# Designing a nanobody against ribosomal protein bS20

The target is small ribosomal subunit protein bS20 from the PVC group.

Target sequence: MPHHQAQKKSLRQDAKRYERNRSAKSRVRTLEKKLRATLAKGDVEGARAQFKDVQKALDHAKSRKLLKAETVSRKKGQLAKHVNALAASSAQ

Starting nanobody, numbered sequentially along the chain: EVQLVESGGGQVETGGSLRLSCQASGSNFENYLMAWFRQRPGKEREFVAAIGDGDGFITYGSSVKGRFTISRDNAKSTVYLQMNSLKPEDTAVYYCYANDGGRGSWGQGTQVTVSS

This is the structural model for those sequences.
Amino acid sequence: MPHHQAQKKSLRQDAKRYERNRSAKSRVRTLEKKLRATLAKGDVEGARAQFKDVQKALDHAKSRKLLKAETVSRKKGQLAKHVNALAASSAQ
Amino acid sequence: EVQLVESGGGQVETGGSLRLSCQASGSNFENYLMAWFRQRPGKEREFVAAIGDGDGFITYGSSVKGRFTISRDNAKSTVYLQMNSLKPEDTAVYYCYANDGGRGSWGQGTQVTVSS
């Protein structure tokens, strides 16, 4: 029945969308955790590189409406402050 | 522009404790990341600890982790550094640092001397 097949296709596409969204949220958390660990080691250059990765993942999650723009802006600002602090020791 | 004034430095024996304070003047203290740096004799300024602007994120330098604790009191516009189990290697000028995402501001420093 055409109705039955259309319902099956919709369920597969819903499952695929759910997994992409879950993966995008999980990637943000993973990259933030990695950046925080790198900051704790004092690795300025590693932190700068990983901060770029976190920003990209946050922007991706924002574009998929998984995180609100205000949340993304606040997270970027908070992480930037930590990176700036660590970088300040090597810039003096 | 925020102004930072450190206090609580002094001389203490190995194994002792000191608590440093840094009072910020200016508005919006709660929006600042606060941190401590130190400059040991003959060395470049190095990161000691940071406390975020309410994100729950605290970072310690590896040489002080487990011995030092950073905290803040937003009502008093003050950040603290509790220093326990002090070693001669901790002898330094300790600087308060703050940033709100732009250029950082520095205090003038407070001397900590740990005698053997």
């Amino acid at each position: 029945m055409p109705h039955h097949q259309a319902q099956k296709k919709s369920l597969r596409q819903d499952a695929k969308r759910y997994e992409r969204n879950r993966s995008a949220k999980s990637r943000v958390r993973t990259l933030e955790k990695k950046l925080r660990a790198t900051l704790a080691k004092g690795d300025v250059e590693g932190a700068r590189a990983q901060f770029k990765d976190v920003q990209k993942a946050l922007d991706h999650a924002k574009s998929r409406k998984l995180l609100k723009a205000e949340t993304v802006s606040r997270k970027k600002g908070q992480l930037a402050k930590h990176v700036n602090a660590l970088a300040a020791s090597s810039a003096q | 522009e925020v102004q930072l004034v450190e206090s609580g430095g002094g001389q203490v024996e190995t194994g002792g404790s000191l608590r440093l304070s840094c009072q910020a003047s200016g508005s919006n203290f709660e929006n600042y990341l606060m941190a401590w740096f130190r400059q040991r004799p003959g060395k470049e300024r190095e990161f000691v600890a940071a406390i975020g602007d309410g994100d729950g994120f605290i970072t310690y330098g590896s040489s002080v982790k487990g011995r030092f604790t950073i905290s803040r009191d937003n009502a008093k516009s003050t950040v603290y550094l509790q220093m326990n189990s002090l070693k001669p290697e901790d002898t330094a000028v300790y600087y308060c640092y703050a940033n709100d995402g732009g250029r950082g501001s520095w205090g003038q420093g407070t001397q900590v001397t740990v005698s053997s």

All structures and binding effects here are computed, and only experiments could confirm them.

## The face against target residues K81 to A88

Problem: The binder's Y97, in CDR3, rests against target A85 and A88. What does Y97->E do?

Solution: The modelled interaction gets much weaker, with no reliable pose. Two alanines offer nothing to balance a charge, so they probably suit a ring better than glutamate.

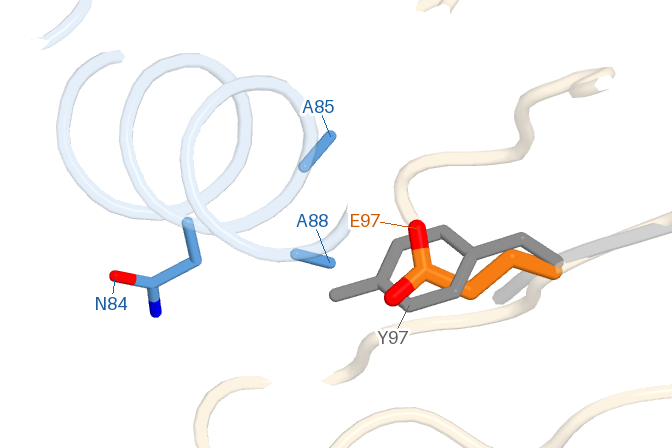
Y97->E overlaid on the parent pose near target N84, A85 and A88, with the old side chain gray, the new one orange and target residues blue. These views use one predicted model apiece and draw its polar contacts as dashes; some don't hold up in repeat predictions, and the text doesn't count them.

Problem: In CDR1, the binder's L33 lies against target K81 and H82. How does L33->Q fare?

Solution: It comes out far behind in the prediction and finds no convincing placement. A polar amide is probably a poor substitute for leucine against the lysine's hydrocarbon stem and the histidine ring.

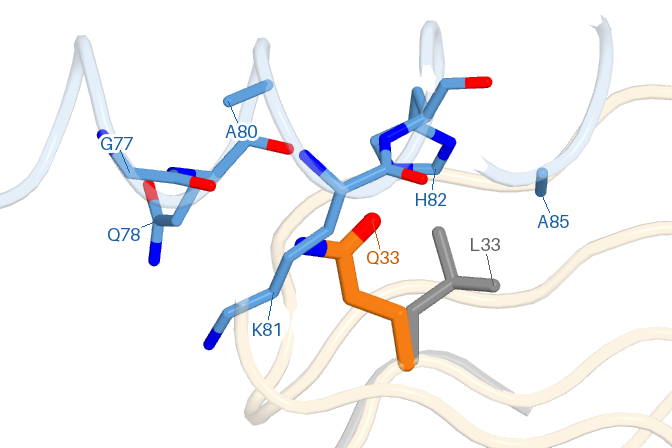
L33->Q overlaid on the parent pose, with target Q78, K81, H82 and A85.

## CDR2 and the neighbouring loops

Problem: The binder's D55, in CDR2, touches target Q78 and hydrogen-bonds to H82, while its D100, in CDR3, grazes target K81. What follows from D55->P with D100->R?

Solution: This mutant is far inferior by the score, and its pose is uncertain. Proline may distort the loop, or arginine may repel K81, but their effects cannot be separated.

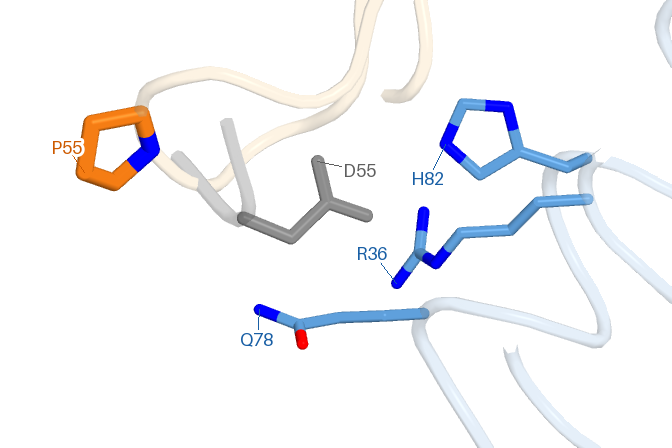
D55->P overlaid on the parent pose, with target R36, Q78 and H82.

Problem: What if D55->Y alone replaces the binder's aspartate beside target Q78 and H82?

Solution: The modelled interaction weakens. Tyrosine touches and hydrogen-bonds to target R74 instead, and the binder's N99 loses its hydrogen bond to the target's K81 backbone. Accommodating the ring may shift the loops.

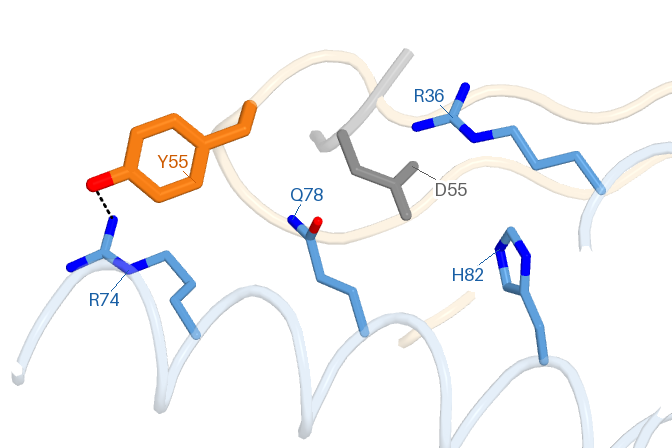
D55->Y with target R36, R74, Q78 and H82.

Problem: The binder's F57, in CDR2, contacts target R36, L39 and H82. Its N99, in CDR3, touches target K81 and hydrogen-bonds to that residue's backbone. How do F57->Y and N99->F perform together?

Solution: The pair falls far behind in the prediction, without a dependable pose. Trading a small amide for phenylalanine is the more drastic change, though either replacement could be responsible.

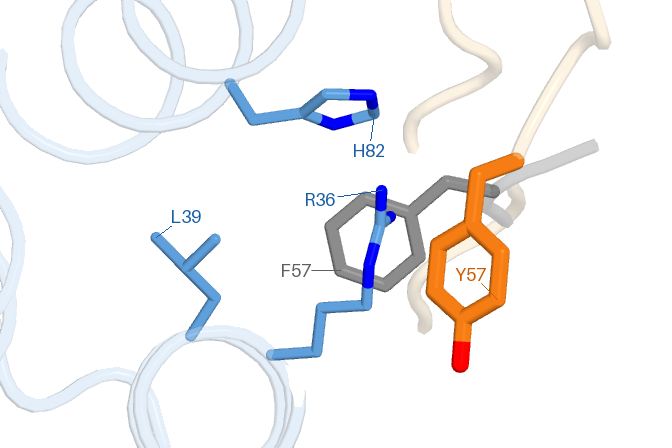
F57->Y overlaid on the parent pose, with target R36, L39 and H82.

Problem: What happens when L33->A shortens the binder side chain lying on target K81 and H82?

Solution: The mutant is inferior by the score. Alanine keeps K81 but no longer reaches H82, and the binder's D53 and D55 let go of target Q78. Leucine's nonpolar bulk probably helps seat this region.

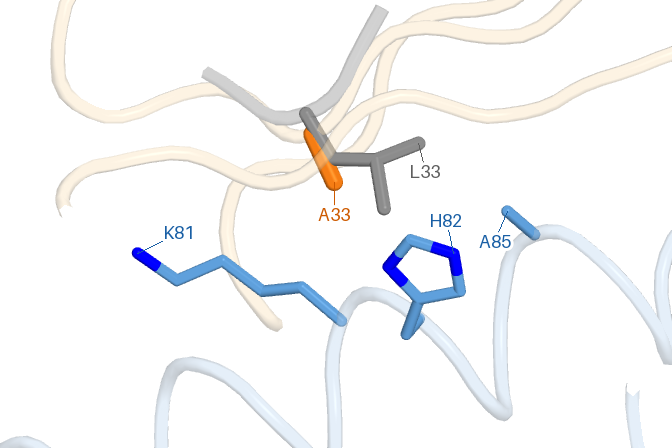
L33->A with target K81, H82 and A85.

Problem: In CDR2, the binder's A50 has no lasting target contact, while D53 hydrogen-bonds to target Q78 and forms a salt bridge with K81. What comes of A50->L plus D53->Q?

Solution: The modelled interaction is much weaker, and no trustworthy pose emerges. Glutamine cannot form the salt bridge, but crowding by the new leucine could also contribute.

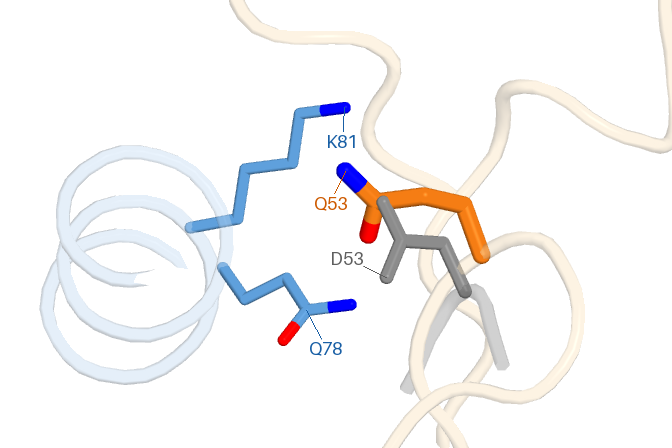
D53->Q with target Q78 and K81.

Problem: How does D53->G, on its own, affect the binder's link to target Q78 and K81?

Solution: The prediction puts it far behind, with no settled placement. Removing this side chain is enough to do the damage, which suggests that its charge pairing with K81 anchors the loop.

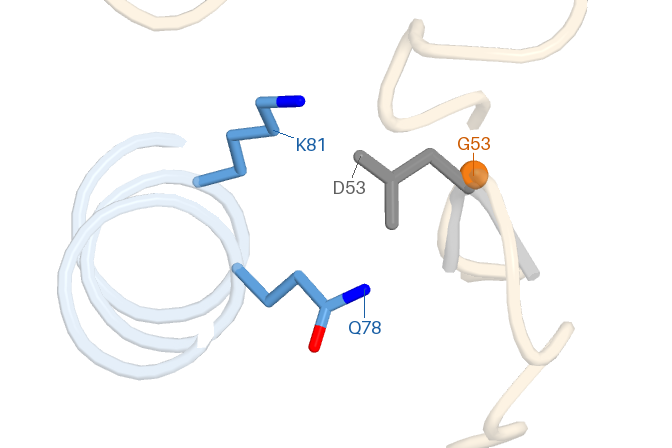
D53->G overlaid on the parent pose, with target Q78 and K81.

## The loops along the target's helices

Problem: The backbone of the binder's G101, in CDR3, hydrogen-bonds to target N84. What is the effect of G101->L?

Solution: By the score, the mutant is far inferior, and its pose is unreliable. Glycine may permit a tight approach or a backbone bend that leucine cannot match.

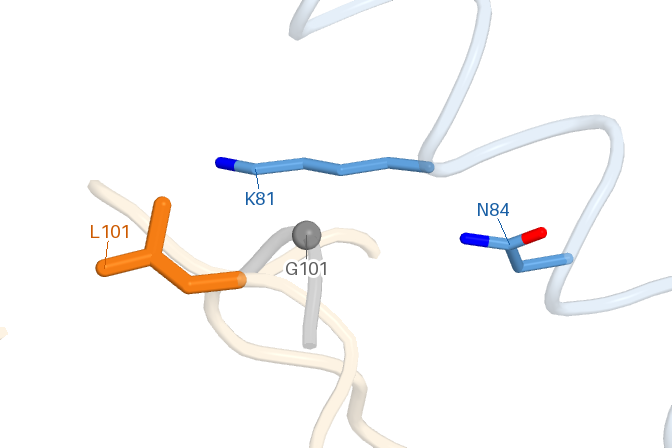
G101->L with target K81 and N84.

Problem: What does L33->S do at the binder's contact with target K81 and H82?

Solution: The modelled interaction weakens sharply. Like alanine, serine touches only K81, and the binder's D53 and D55 again release target Q78. Being both small and polar, it probably lacks two things that leucine supplies.

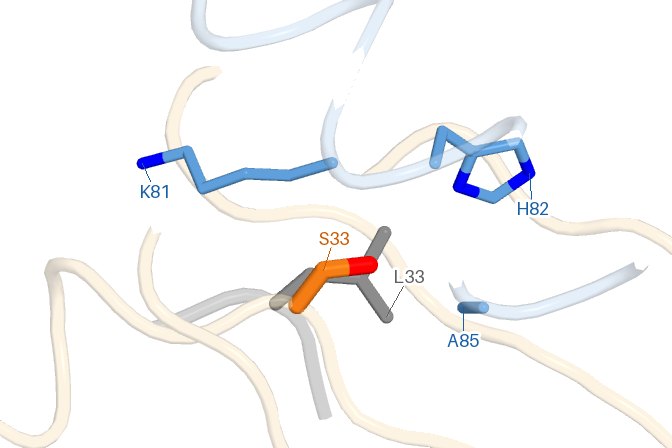
L33->S with target K81, H82 and A85.

Problem: The binder's F57 still sits against target R36, L39 and H82. Where does F57->R land?

Solution: It comes out about level in the prediction, and the parent sequence stays. Arginine touches only R36, bringing like charges close, and the binder's D53 and D55 lose their hold on target Q78. Meanwhile, binder framework residue F37 gains target A85 and L86, which may offset the losses.

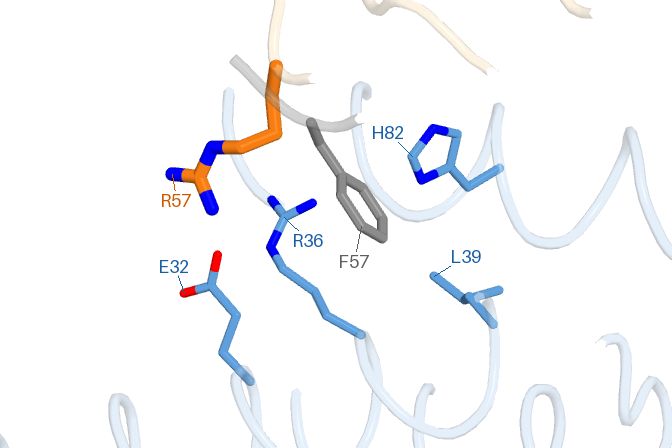
F57->R with target E32, R36, L39 and H82.

Problem: The binder's G54, in CDR2, only brushes target Q78. How does G54->W compare?

Solution: It is inferior by the score. Tryptophan reaches target R74, while the binder's D55 switches its hydrogen bond from target H82 to Q78 and binder F57 loses target L39. As with D55->Y, reaching R74 seems not to repay the rearrangement.

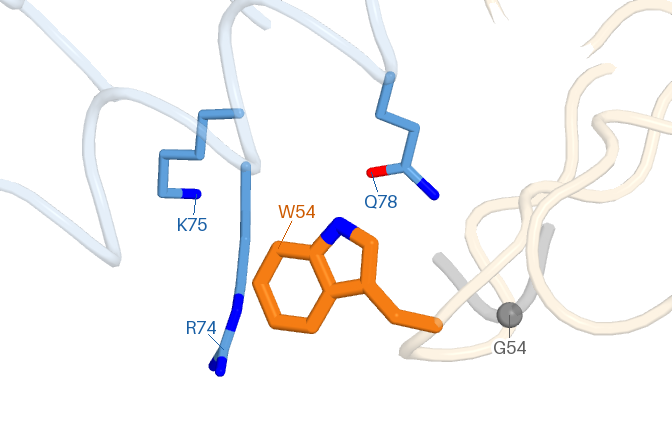
G54->W with target R74, K75 and Q78.

## Binder positions 57 and 97 and the CDR3 loop

Problem: The binder's F57 contacts target R36, L39 and H82, and its Y97 contacts target A85 and A88. What results from F57->S with Y97->H?

Solution: The modelled interaction gets stronger, and this mutant becomes the parent sequence. Serine just skims R36, histidine keeps A85, and the binder's D53 and D55 lose earlier contacts with target Q78. In the binder's framework, F37 gains target A85 and L86, and F47 gains target A40. Smaller side chains may let the framework settle closer, though neither replacement can be credited alone.

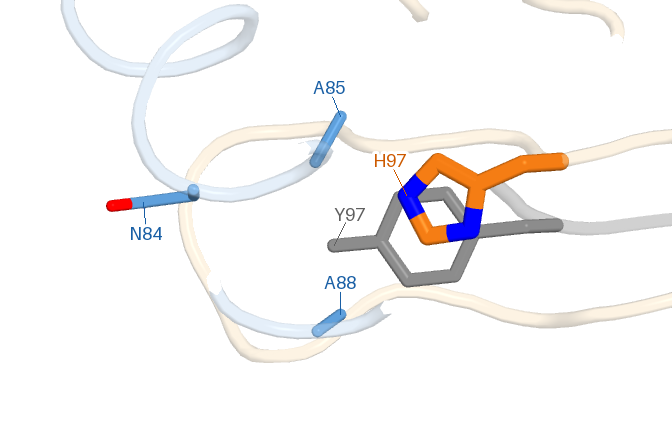
Y97->H with target N84, A85 and A88.

Problem: The binder's N31, in CDR1, makes a backbone hydrogen bond to target K81, and its H97 touches target A85. What do N31->D and the reversal H97->Y do?

Solution: Together they come out behind in the prediction. Aspartate keeps the backbone bond and tyrosine regains target A88, but binder F37 loses target L86, and binder F47 and T59 lose target H82. The larger ring may hold the framework away, although N31->D could share the cost.

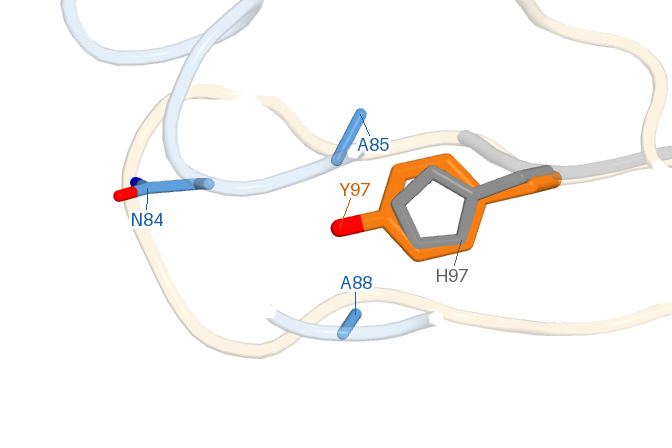
H97->Y with target N84, A85 and A88.

Problem: The binder's D100 has only a glancing contact with target K81. What does D100->Q bring?

Solution: The mutant is far inferior by the score and lacks a credible pose. So slight a contact does not explain this. Aspartate may shape CDR3 or attract the positively charged target from a distance.

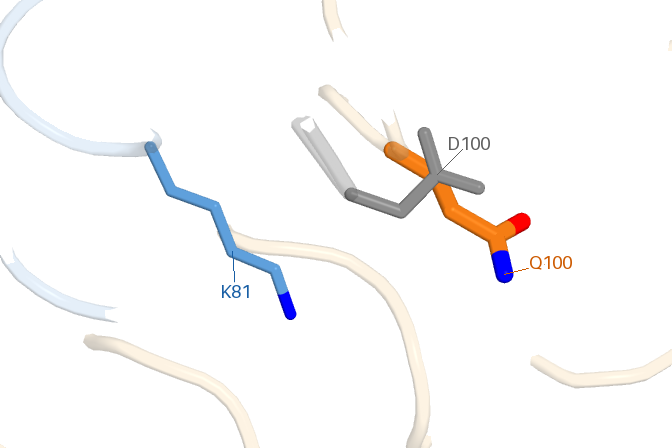
D100->Q with target K81.

Problem: How does G101->E fare where the binder's backbone hydrogen-bonds to target N84?

Solution: The modelled interaction gets much weaker. The backbone bond disappears and glutamate hardly meets target K81 or N84, although binder D100 gains a salt bridge to K81. With leucine also faring poorly, the position probably needs glycine's small size or flexibility.

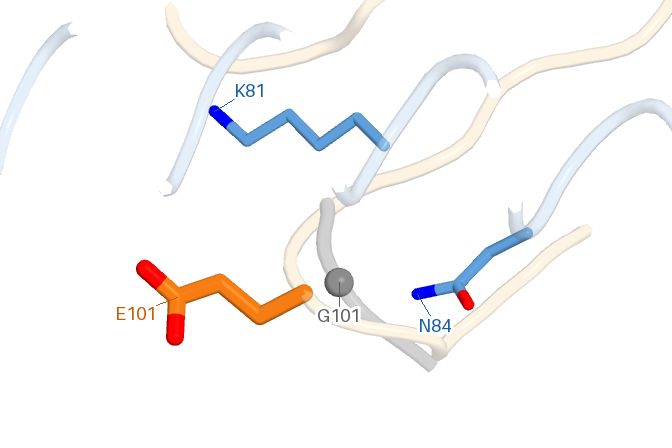
G101->E with target K81 and N84.

Problem: The binder's S57 makes only faint contact with target R36. What does S57->K change?

Solution: It is superior by the score and becomes the parent sequence. Lysine lies against R36, with no other contacts changing. Its long stem probably adds enough packing to outweigh any repulsion between the positive charges.

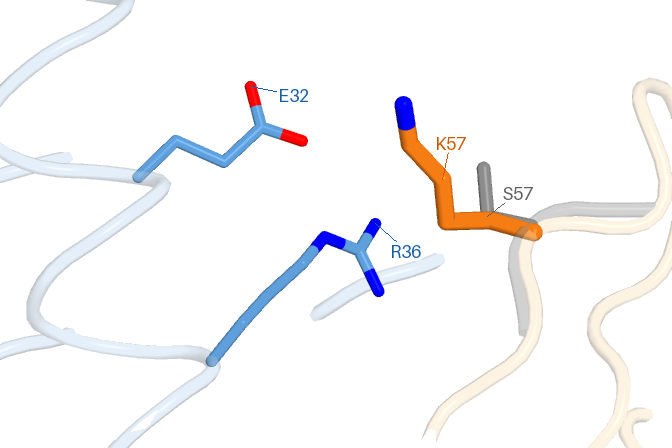
S57->K with target E32 and R36.

Problem: The binder's N99 touches target K81, and its G101 makes the backbone bond to target N84. What happens with N99->D and G101->Y?

Solution: The mutant trails far behind in the prediction, with no secure pose. Losing glycine is a plausible cause given the earlier replacements there, but the aspartate's part is unknown.

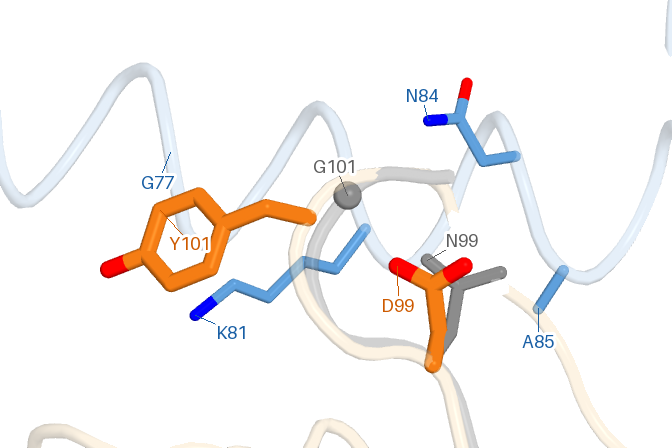
N99->D and G101->Y overlaid on the parent pose, with target G77, K81, N84 and A85.

## What the target wants from a binder

The best design carries F57->K and Y97->H relative to the start. It comes out far ahead of the starting nanobody in the prediction, with a confidently modelled interface.

Final sequence: EVQLVESGGGQVETGGSLRLSCQASGSNFENYLMAWFRQRPGKEREFVAAIGDGDGKITYGSSVKGRFTISRDNAKSTVYLQMNSLKPEDTAVYYCHANDGGRGSWGQGTQVTVSS

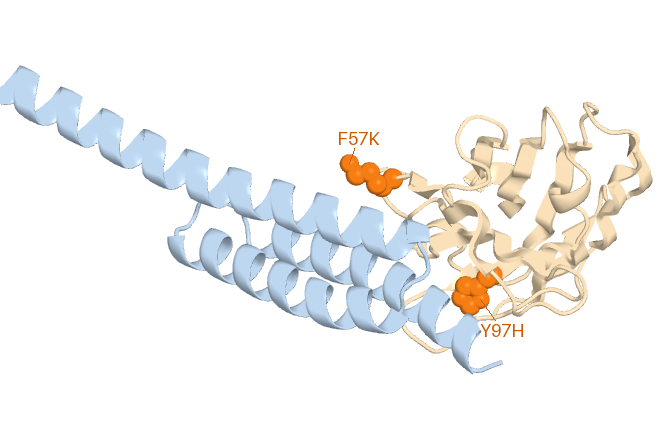
The whole final complex, with the target pale blue, the binder pale orange and the side chains that differ from the start as orange spheres.

The predictions favor a binder built around target K81. On the binder, that means nonpolar leucine at 33, spanning target K81 and H82, and aspartate at 53 for the salt bridge. They also favor glycine at 101, whose backbone bonds to target N84, and aspartate at 100, for less clear reasons.

The binder's framework aromatics F37, F47 and W106 were never varied, but together they cover target A40, H82, A85, L86, A88 and S89. The preferred combination beside them is histidine at binder position 97, on target A85, and long, flexible lysine at 57, along target R36.

The predictions argue against small or polar side chains at binder position 33, glutamate at 97, large rings at 54 or 55, and giving up D53, D100 or G101.